# Fitting an antibody Fv to a Lar family restriction alleviation protein

This site on a Lar family restriction alleviation protein posed a mixed chemical problem. A binder had to cover nonpolar side chains on a strand and a helix while also accommodating exposed backbone groups, polar loops and charges of both signs. All structures and binding outcomes here were predictions, with no experimental measurements behind them.

Target sequence: MTTRRILLKPNDKIRPCPKCGQNTEFTIHSAQVAEDLCEVWAECKCGHEPDSGDRFEDVFGGVDDGNVQVALSCWNDAFASA

Starting Fv: VH: QVQLVQSGAEVKKPGASVKVSCKASGYDFTNYYAHWVRQAPGQGLEWMGETYFGKDATTYNEKFKGKATMTRDTSTSTAYMELSSLRSEDTAVYYCTIEHELYIDKQYWGQGTLVTVSS VL: DIVMTQTPLSLSVTPGQPASISCRSSQSLVNDNGDQYLEWYLQKPGQSPKLLIYKASDRFSGVPDRFSGSGSGTDFTLKISRVEAEDVGVYYCFQILQDPLTFGQGTKLEIK

A model of the two together, with the target as the first chain:
């Protein structure tokens, strides 16, 4: 499991956490879930995170800038209807 | 590591123009803003305007419209600011700062460029 | 335009003593999420400005914990719990809520 703390400016681009309402502090996780498959996702400072089906799946994983961007996009998609 | 290098100091006569450059190295800045900040001798900081690298979109502080023209070249990761019709009150240090549109920890400052306007 | 007013404009402090700088905005800097669109910068002599505090109270990476920001809405404070010689310079508050982005006048901190 690899993690990266991500701090954001005040913004209207990242969906507020449905549990605590904040949208500026996240931990990005990368965890291997199968041979040649990783899940990459954003966890709110409060601990809330998308379900496994709403996470980015990547062969290599990691928390580089590209994967951070996709993880935040998946966060937005997971909570868009809330 | 990201470094911003601004063009060197300039001495100009009233009525001339100057173009200050701000080059960022080794990075993709398509989701970044370049800001220009002015500091006259012994004075505070003034925000002059911003240019978005990903799309040629520039917002000027109204105070500097007609004086400053801000552009960027995405292929060289370079922001430019041209000052026209220079007067002695345009003497200042001009800073560029480049920051990501969203990530707080991706903010970088150039070293400043002194522009001196004198007869 | 949002006007940012700092007080004091100049401050002389004995090393090891606290310092406090106030910044007032002409309109609220809070968004719907409760975030404050207020930053603090330090410009040390001969250097470019450096970010110290964002969101009114969050320290930027590498900033010592003797620096703290507080306040809400229109009234903001930067505090240094124990001033050190390296803290000399000019402190600016800066609003990023709306264009044109605006700085306060600056507060010059000197060692007494």
């Amino acid at each position: 499991m690899t993690t990266r703390r991500i701090l954001l400016k005040p913004n209207d681009k990242i969906r507020p956490c449905p549990k605590c309402g904040q949208n500026t502090e996240f931990t990005i996780h990368s965890a291997q879930v199968a041979e040649d498959l990783c899940e990459v996702w954003a966890e709110c400072k409060c601990g809330h995170e998308p379900d496994s089906g709403d996470r980015f799946e990547d062969v290599f994983g990691g928390v580089d800038d590209g994967n951070v961007q996709v993880a935040l996009s998946c966060w937005n998609d997971a909570f868009a209807s809330a | 590591q990201v470094q911003l290098v601004q063009s060197g100091a300039e001495v100009k006569k009233p009525g001339a123009s100057v173009k200050v450059s701000c080059k960022a190295s080794g990075y993709d800045f398509t989701n970044y803003y370049a800001h220009w900040v002015r500091q006259a001798p012994g004075q505070g900081l003034e925000w002059m305007g911003e240019t978005y690298f990903g799309k040629d979109a520039t917002t000027y502080n109204e105070k500097f419209k007609g004086k400053a023209t801000m552009t960027r070249d995405t292929s060289t990761s370079t922001a430019y600011m041209e000052l026209s019709s220079l007067r002695s009150e345009d003497t200042a240090v001009y800073y560029c700062t480049i920051e990501h549109e969203l990530y707080i920890d991706k903010q970088y400052w150039g070293q400043g460029t002194l522009v001196t306007v004198s007869s | 335009d949002i006007v940012m007013t700092q007080t004091p404009l100049s401050l002389s402090v004995t090393p090891g003593q606290p310092a406090s700088i106030s910044c007032r905005s002409s309109q609220s800097l809070v968004n719907d999420n409760g975030d404050q669109y207020l930053e603090w910068y330090l410009q040390k002599p001969g250097q470019s400005p450096k970010l110290l505090i964002y969101k009114a109270s969050d320290r930027f990476s590498g900033v010592p914990d003797r620096f703290s920001g507080s306040g809400s809405g229109t009234d903001f404070t930067l505090k240094i719990s124990r001033v050190e010689a390296e803290d000399v310079g000019v402190y600016y508050c800066f609003q990023i809520l709306q264009d044109p982005l605006t700085f306060g006048q600056g507060t010059k901190l000197e060692i007494k």

HC and LC mark the binder's heavy and light chains, each numbered sequentially rather than by an antibody scheme.

At the start, HC L102 and HC I104 in CDR-H3 formed backbone hydrogen bonds with target K9 and L7, respectively, and HC E99 made a salt bridge with target K9. In CDR-L1, LC D35 and LC Y37 rested against target P10.

## The CDR-L1 edge and the target strand

With LC N33Q, the first trial, the binder was expected to bind more tightly. The longer glutamine only grazed target N11, P16, G21 and N23, just as asparagine had, so the contacts did not explain the gain. The mutation was kept.

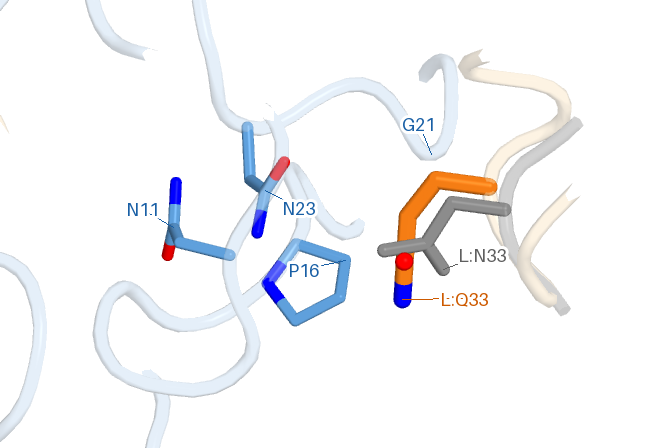
LC N33Q, with the old side chain in gray, the new one in orange, and target N11, P16, G21 and N23 in blue. The close-ups each come from a single predicted structure, whose polar contacts are dashed; the discussion ignores those that don't recur across predictions.

As a variant of the best design so far, HC I104V with LC Q33Y was a stronger predicted binder. Valine preserved the backbone bond to target L7 and added packing on L8, while tyrosine lay against target D12, I14, R15 and P16. Nearby, HC Y103 gained a hydrogen bond to target D65. Fuller packing at either mutated position could have helped, and both mutations were carried forward.

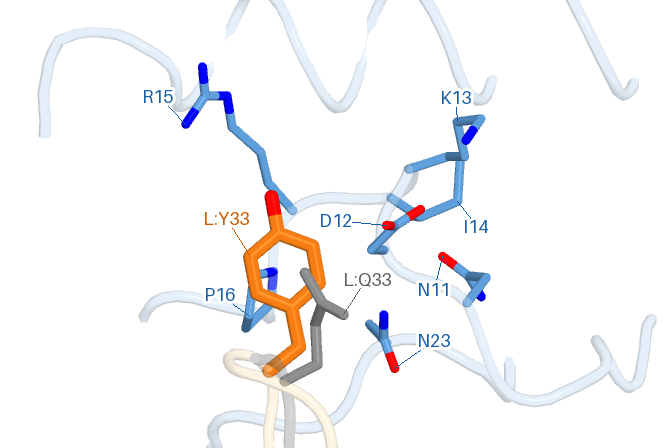
LC Q33Y beside target D12, I14, R15 and P16, with the old binder laid onto the new pose.

## Around target K9, P10 and N11

Checked in silico, HC E99D with LC D35W looked like a downgrade. The shorter HC aspartate retained the salt bridge to target K9 but no longer packed against it. Tryptophan covered target P10 and T24, giving up LC D35's hydrogen bonds to target N23 and the N11 backbone. The pose also shifted, and neither mutation could be blamed alone. Both were dropped.

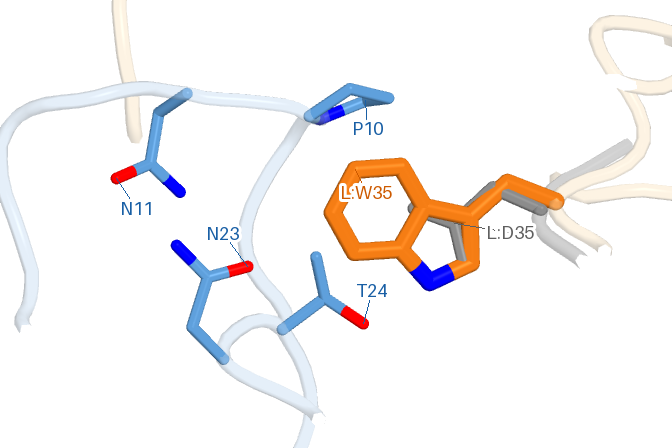
LC D35W near target P10, N11, N23 and T24, with the old binder laid onto the new pose.

With HC L102E and LC D35L, the binder was expected to bind far less tightly. Glutamate kept the backbone bond to target K9 and replaced packing on target Q69 with a hydrogen bond. The new LC leucine touched target P10 and T24 but could not reproduce aspartate's hydrogen bonds, a plausible part of the loss. Neither mutation was kept.

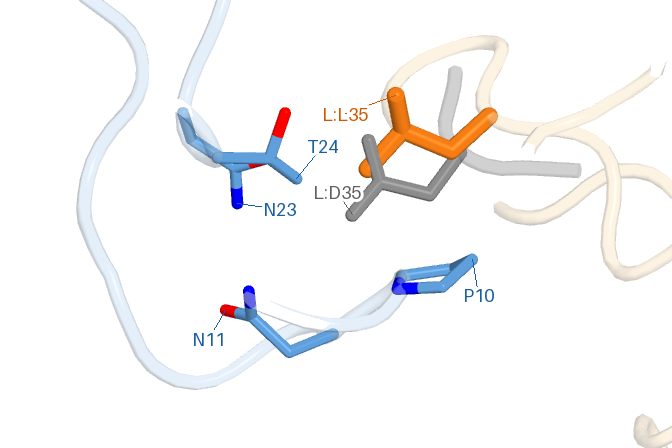
LC D35L beside target P10, N11, N23 and T24.

## Aromatic side chains at the helix and loops

As a variant of the best design so far, HC L102Y with HC Y103F was a much weaker binder in the model. The new tyrosine reached target L8, N11, K13, I14 and L72, while phenylalanine lost the hydrogen bond to target D65. The pose moved, and HC V104 lost its backbone bond to target L7, suggesting that the broader packing came at the expense of strand pairing. The pair was discarded.

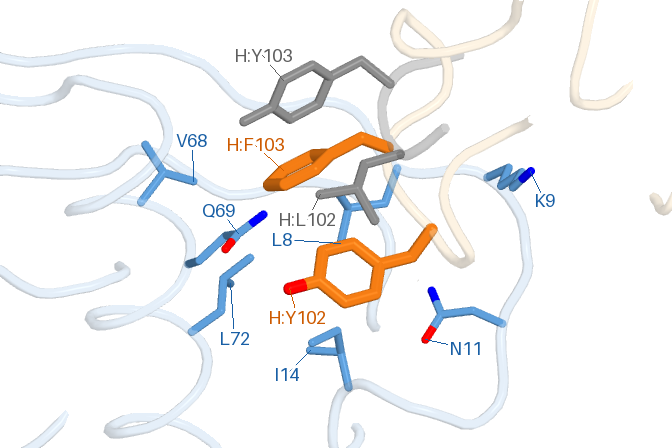
HC L102Y and HC Y103F among target L8, K9, N11, I14, V68, Q69 and L72.

Checked computationally on its own, LC D35F looked like a large downgrade. Phenylalanine lay against target Q22 and N23, abandoning aspartate's contact with target P10 and its hydrogen bonds. This trial isolated the position and suggested that a small, acidic side chain suited the polar loop better than a ring. Aspartate stayed.

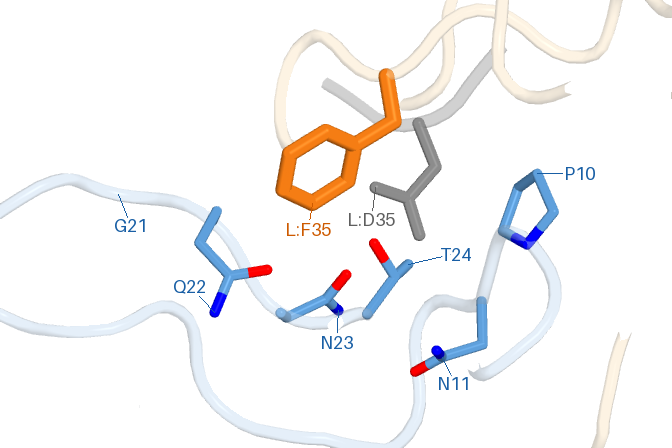
LC D35F near target P10, N11, Q22 and N23.

With HC Y103F alone, binding was expected to be far weaker. Removing the hydroxyl cost the hydrogen bond to target D65. The ring still met target I6, L8 and V68, but exchanged R4 for Q69 and L72. The hydroxyl may have helped seat the ring at the polar border of this greasy patch, and tyrosine was retained.

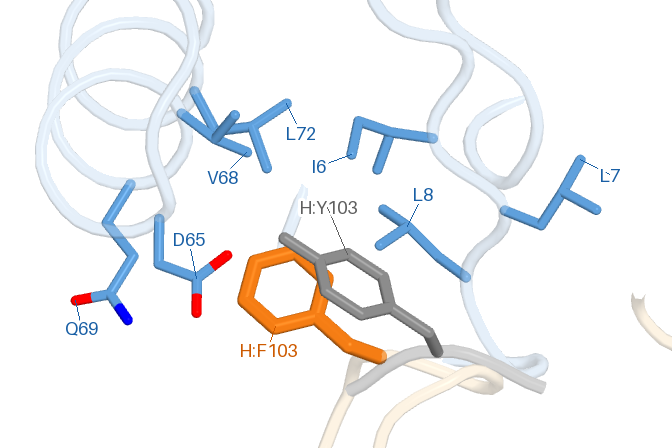
HC Y103F with target I6, L8, D65, V68, Q69 and L72.

## The LC framework and CDR-L1

As a variant of the best design so far, LC Y54M was a weaker predicted binder. Both tyrosine and methionine only brushed target L7, but the pose shifted and HC Y103 lost its bond to target D65. This framework position may therefore have acted indirectly, by supporting the binding loops. The mutation was dropped.

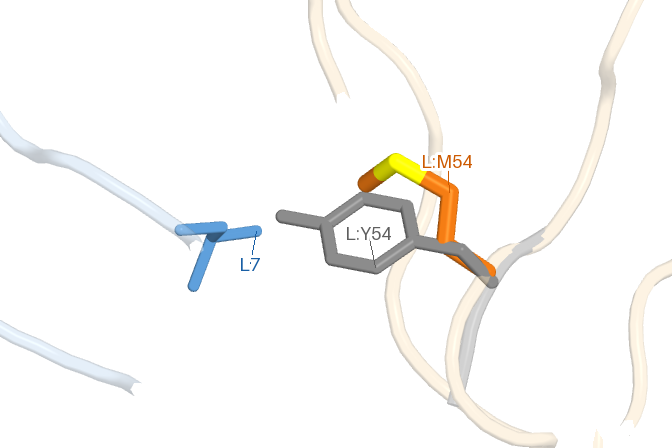
LC Y54M near target L7, with the old binder laid onto the new pose.

Checked in silico, LC Y33L with LC Q36P looked like an upgrade. Leucine settled on target P16 and N23, in place of tyrosine's spread over D12, I14, R15 and P16, and HC L102 regained packing on target N11 and I14. Proline, like glutamine, hardly reached target P10, though it might have stiffened the loop. The bond from HC Y103 to target D65 disappeared here too, so that bond alone seemed insufficient to explain the earlier losses. Both mutations were carried forward, their separate contributions unknown.

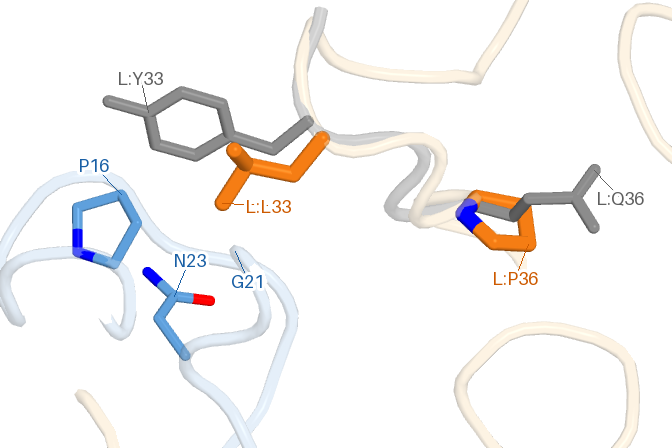
LC Y33L and LC Q36P with target P16, G21 and N23, the old binder laid onto the new pose.

With LC L33R and LC D35N, the binder was expected to bind much less tightly. Arginine kept leucine's contact with target P16 but not N23, and asparagine traded packing on target P10 for a hydrogen bond to N23. Together they made CDR-L1 more positive, perhaps a poor match for a target loop carrying K9, K13 and R15. Neither was kept.

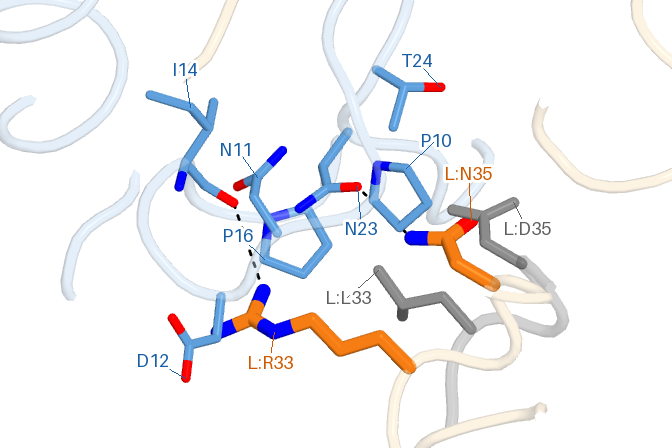
LC L33R and LC D35N near target P10, N11, P16 and N23.

## CDR-H3 along the strand, with CDR-L1 beside it

As a variant of the best design so far, HC V104T with LC D35K was a far weaker modelled binder. Threonine still hydrogen-bonded to the backbone of target L7, but valine's backbone-to-backbone pairing and packing there were gone. Lysine left target P10 and only skimmed E25. Added polarity at the strand, the charge reversal or both could have been responsible, and the pair was dropped.

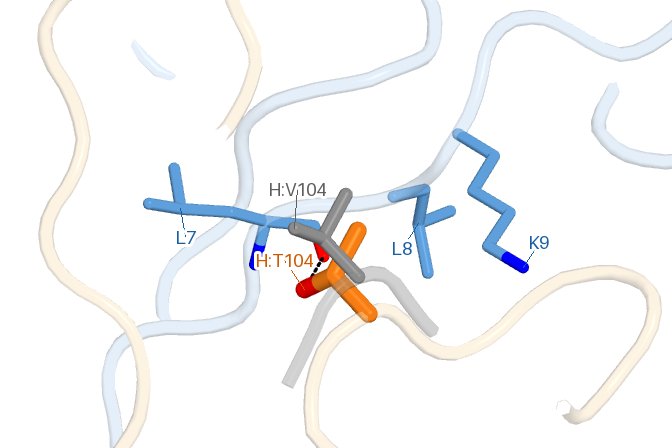
HC V104T against target L7, L8 and K9.

Checked computationally, HC E101S with LC L33D looked like a severe downgrade. HC E101 had only grazed target K9, whereas LC L33 had covered target P16 and N23. The variant could not be placed reliably on the target, so there were no new contacts to explain the result. It was set aside.

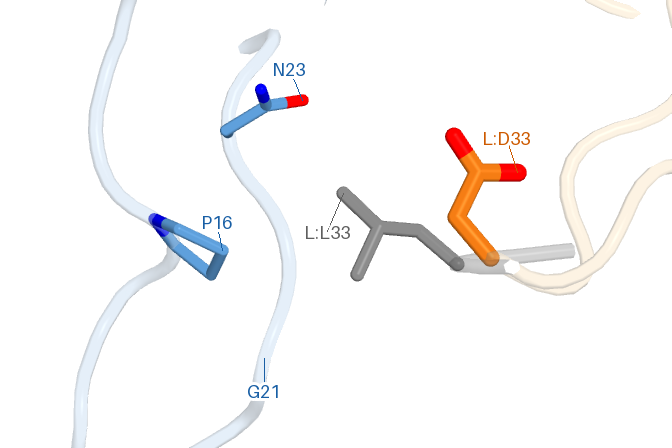
LC L33D with target P16, G21 and N23.

With HC E99R and HC L102A, binding was expected to be far weaker. Again, no dependable pose emerged. Judging from the old contacts, arginine would have replaced the salt bridge to target K9 with repulsion, and alanine would have shed leucine's packing on target N11, K13 and I14. Neither mutation was kept.

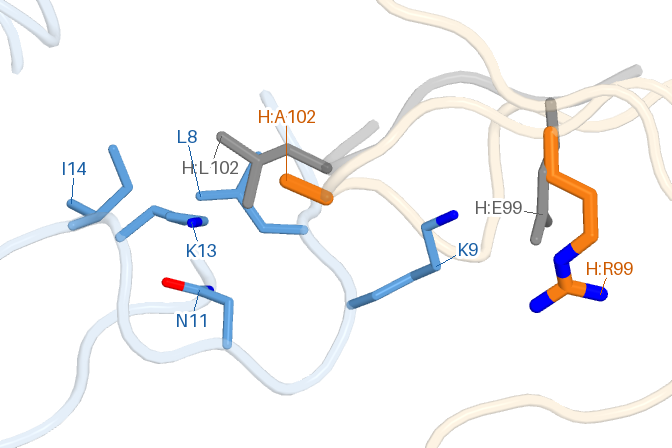
HC E99R and HC L102A near target L8, K9, N11, K13 and I14, with the variant laid onto the earlier design's pose.

## CDR-L1 against the target prolines

As a variant of the best design so far, LC L33F with LC E39L was a much weaker predicted binder. Phenylalanine met target D12 and P16 instead of P16 and N23, and LC D35 lost contact with target P10. LC position 39 had no consistent target contact before or after, so any effect there was probably indirect. Both mutations were dropped.

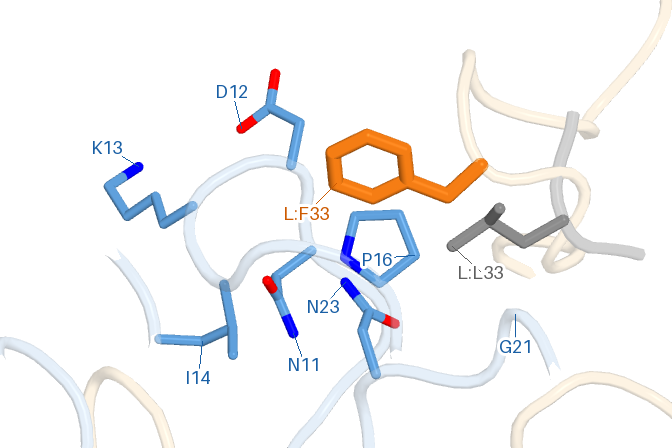
LC L33F beside target D12, I14, P16 and N23.

Checked in silico, LC Y37L looked like a downgrade. Tyrosine had rested on target P10, which leucine scarcely reached, and LC L33 also lost its packing on target P16 and N23. Aromatic rings often stack well against proline, so this one may have anchored the loop. Tyrosine stayed.

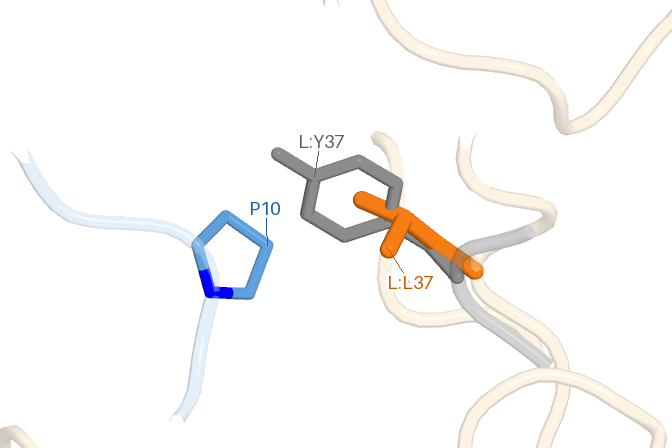
LC Y37L near target P10, with the old binder laid onto the new pose.

## The whole interface

The best design overall came from the ninth trial and differed from the start by HC I104V, LC N33L and LC Q36P. It was predicted to bind far better than the starting Fv, with a confidently modelled interface.

Final Fv: VH: QVQLVQSGAEVKKPGASVKVSCKASGYDFTNYYAHWVRQAPGQGLEWMGETYFGKDATTYNEKFKGKATMTRDTSTSTAYMELSSLRSEDTAVYYCTIEHELYVDKQYWGQGTLVTVSS VL: DIVMTQTPLSLSVTPGQPASISCRSSQSLVNDLGDPYLEWYLQKPGQSPKLLIYKASDRFSGVPDRFSGSGSGTDFTLKISRVEAEDVGVYYCFQILQDPLTFGQGTKLEIK

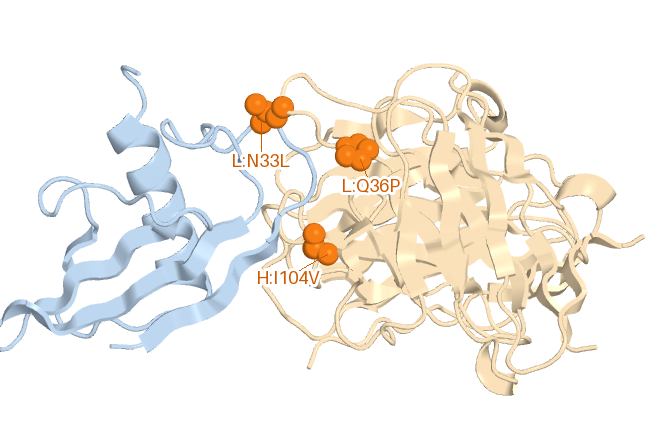
The final complex, with the target in pale blue, the binder in pale orange and side chains that differ from the start as orange spheres.

The predictions favored a CDR-H3 that paired with the backbone of target L7 and K9, with aliphatic side chains at HC 102 and HC 104. They also favored tyrosine over phenylalanine at HC 103, against target I6, L8 and V68. Salt bridges surrounded this core, joining HC E99 to target K9, HC K106 to target D65 and LC K55 to target E25.

On the light chain, the preferred combination was aspartate at LC 35 and tyrosine at LC 37 against target P10, leucine at LC 33 against target P16 and N23, proline at LC 36 and tyrosine at LC 54. The clearest thing to avoid was replacing LC D35, since every variant that did so was predicted to bind worse. Charge at LC 33, a positive residue at HC 99 and added polarity at HC 102 or HC 104 also looked unfavorable, though each was tested only alongside another mutation.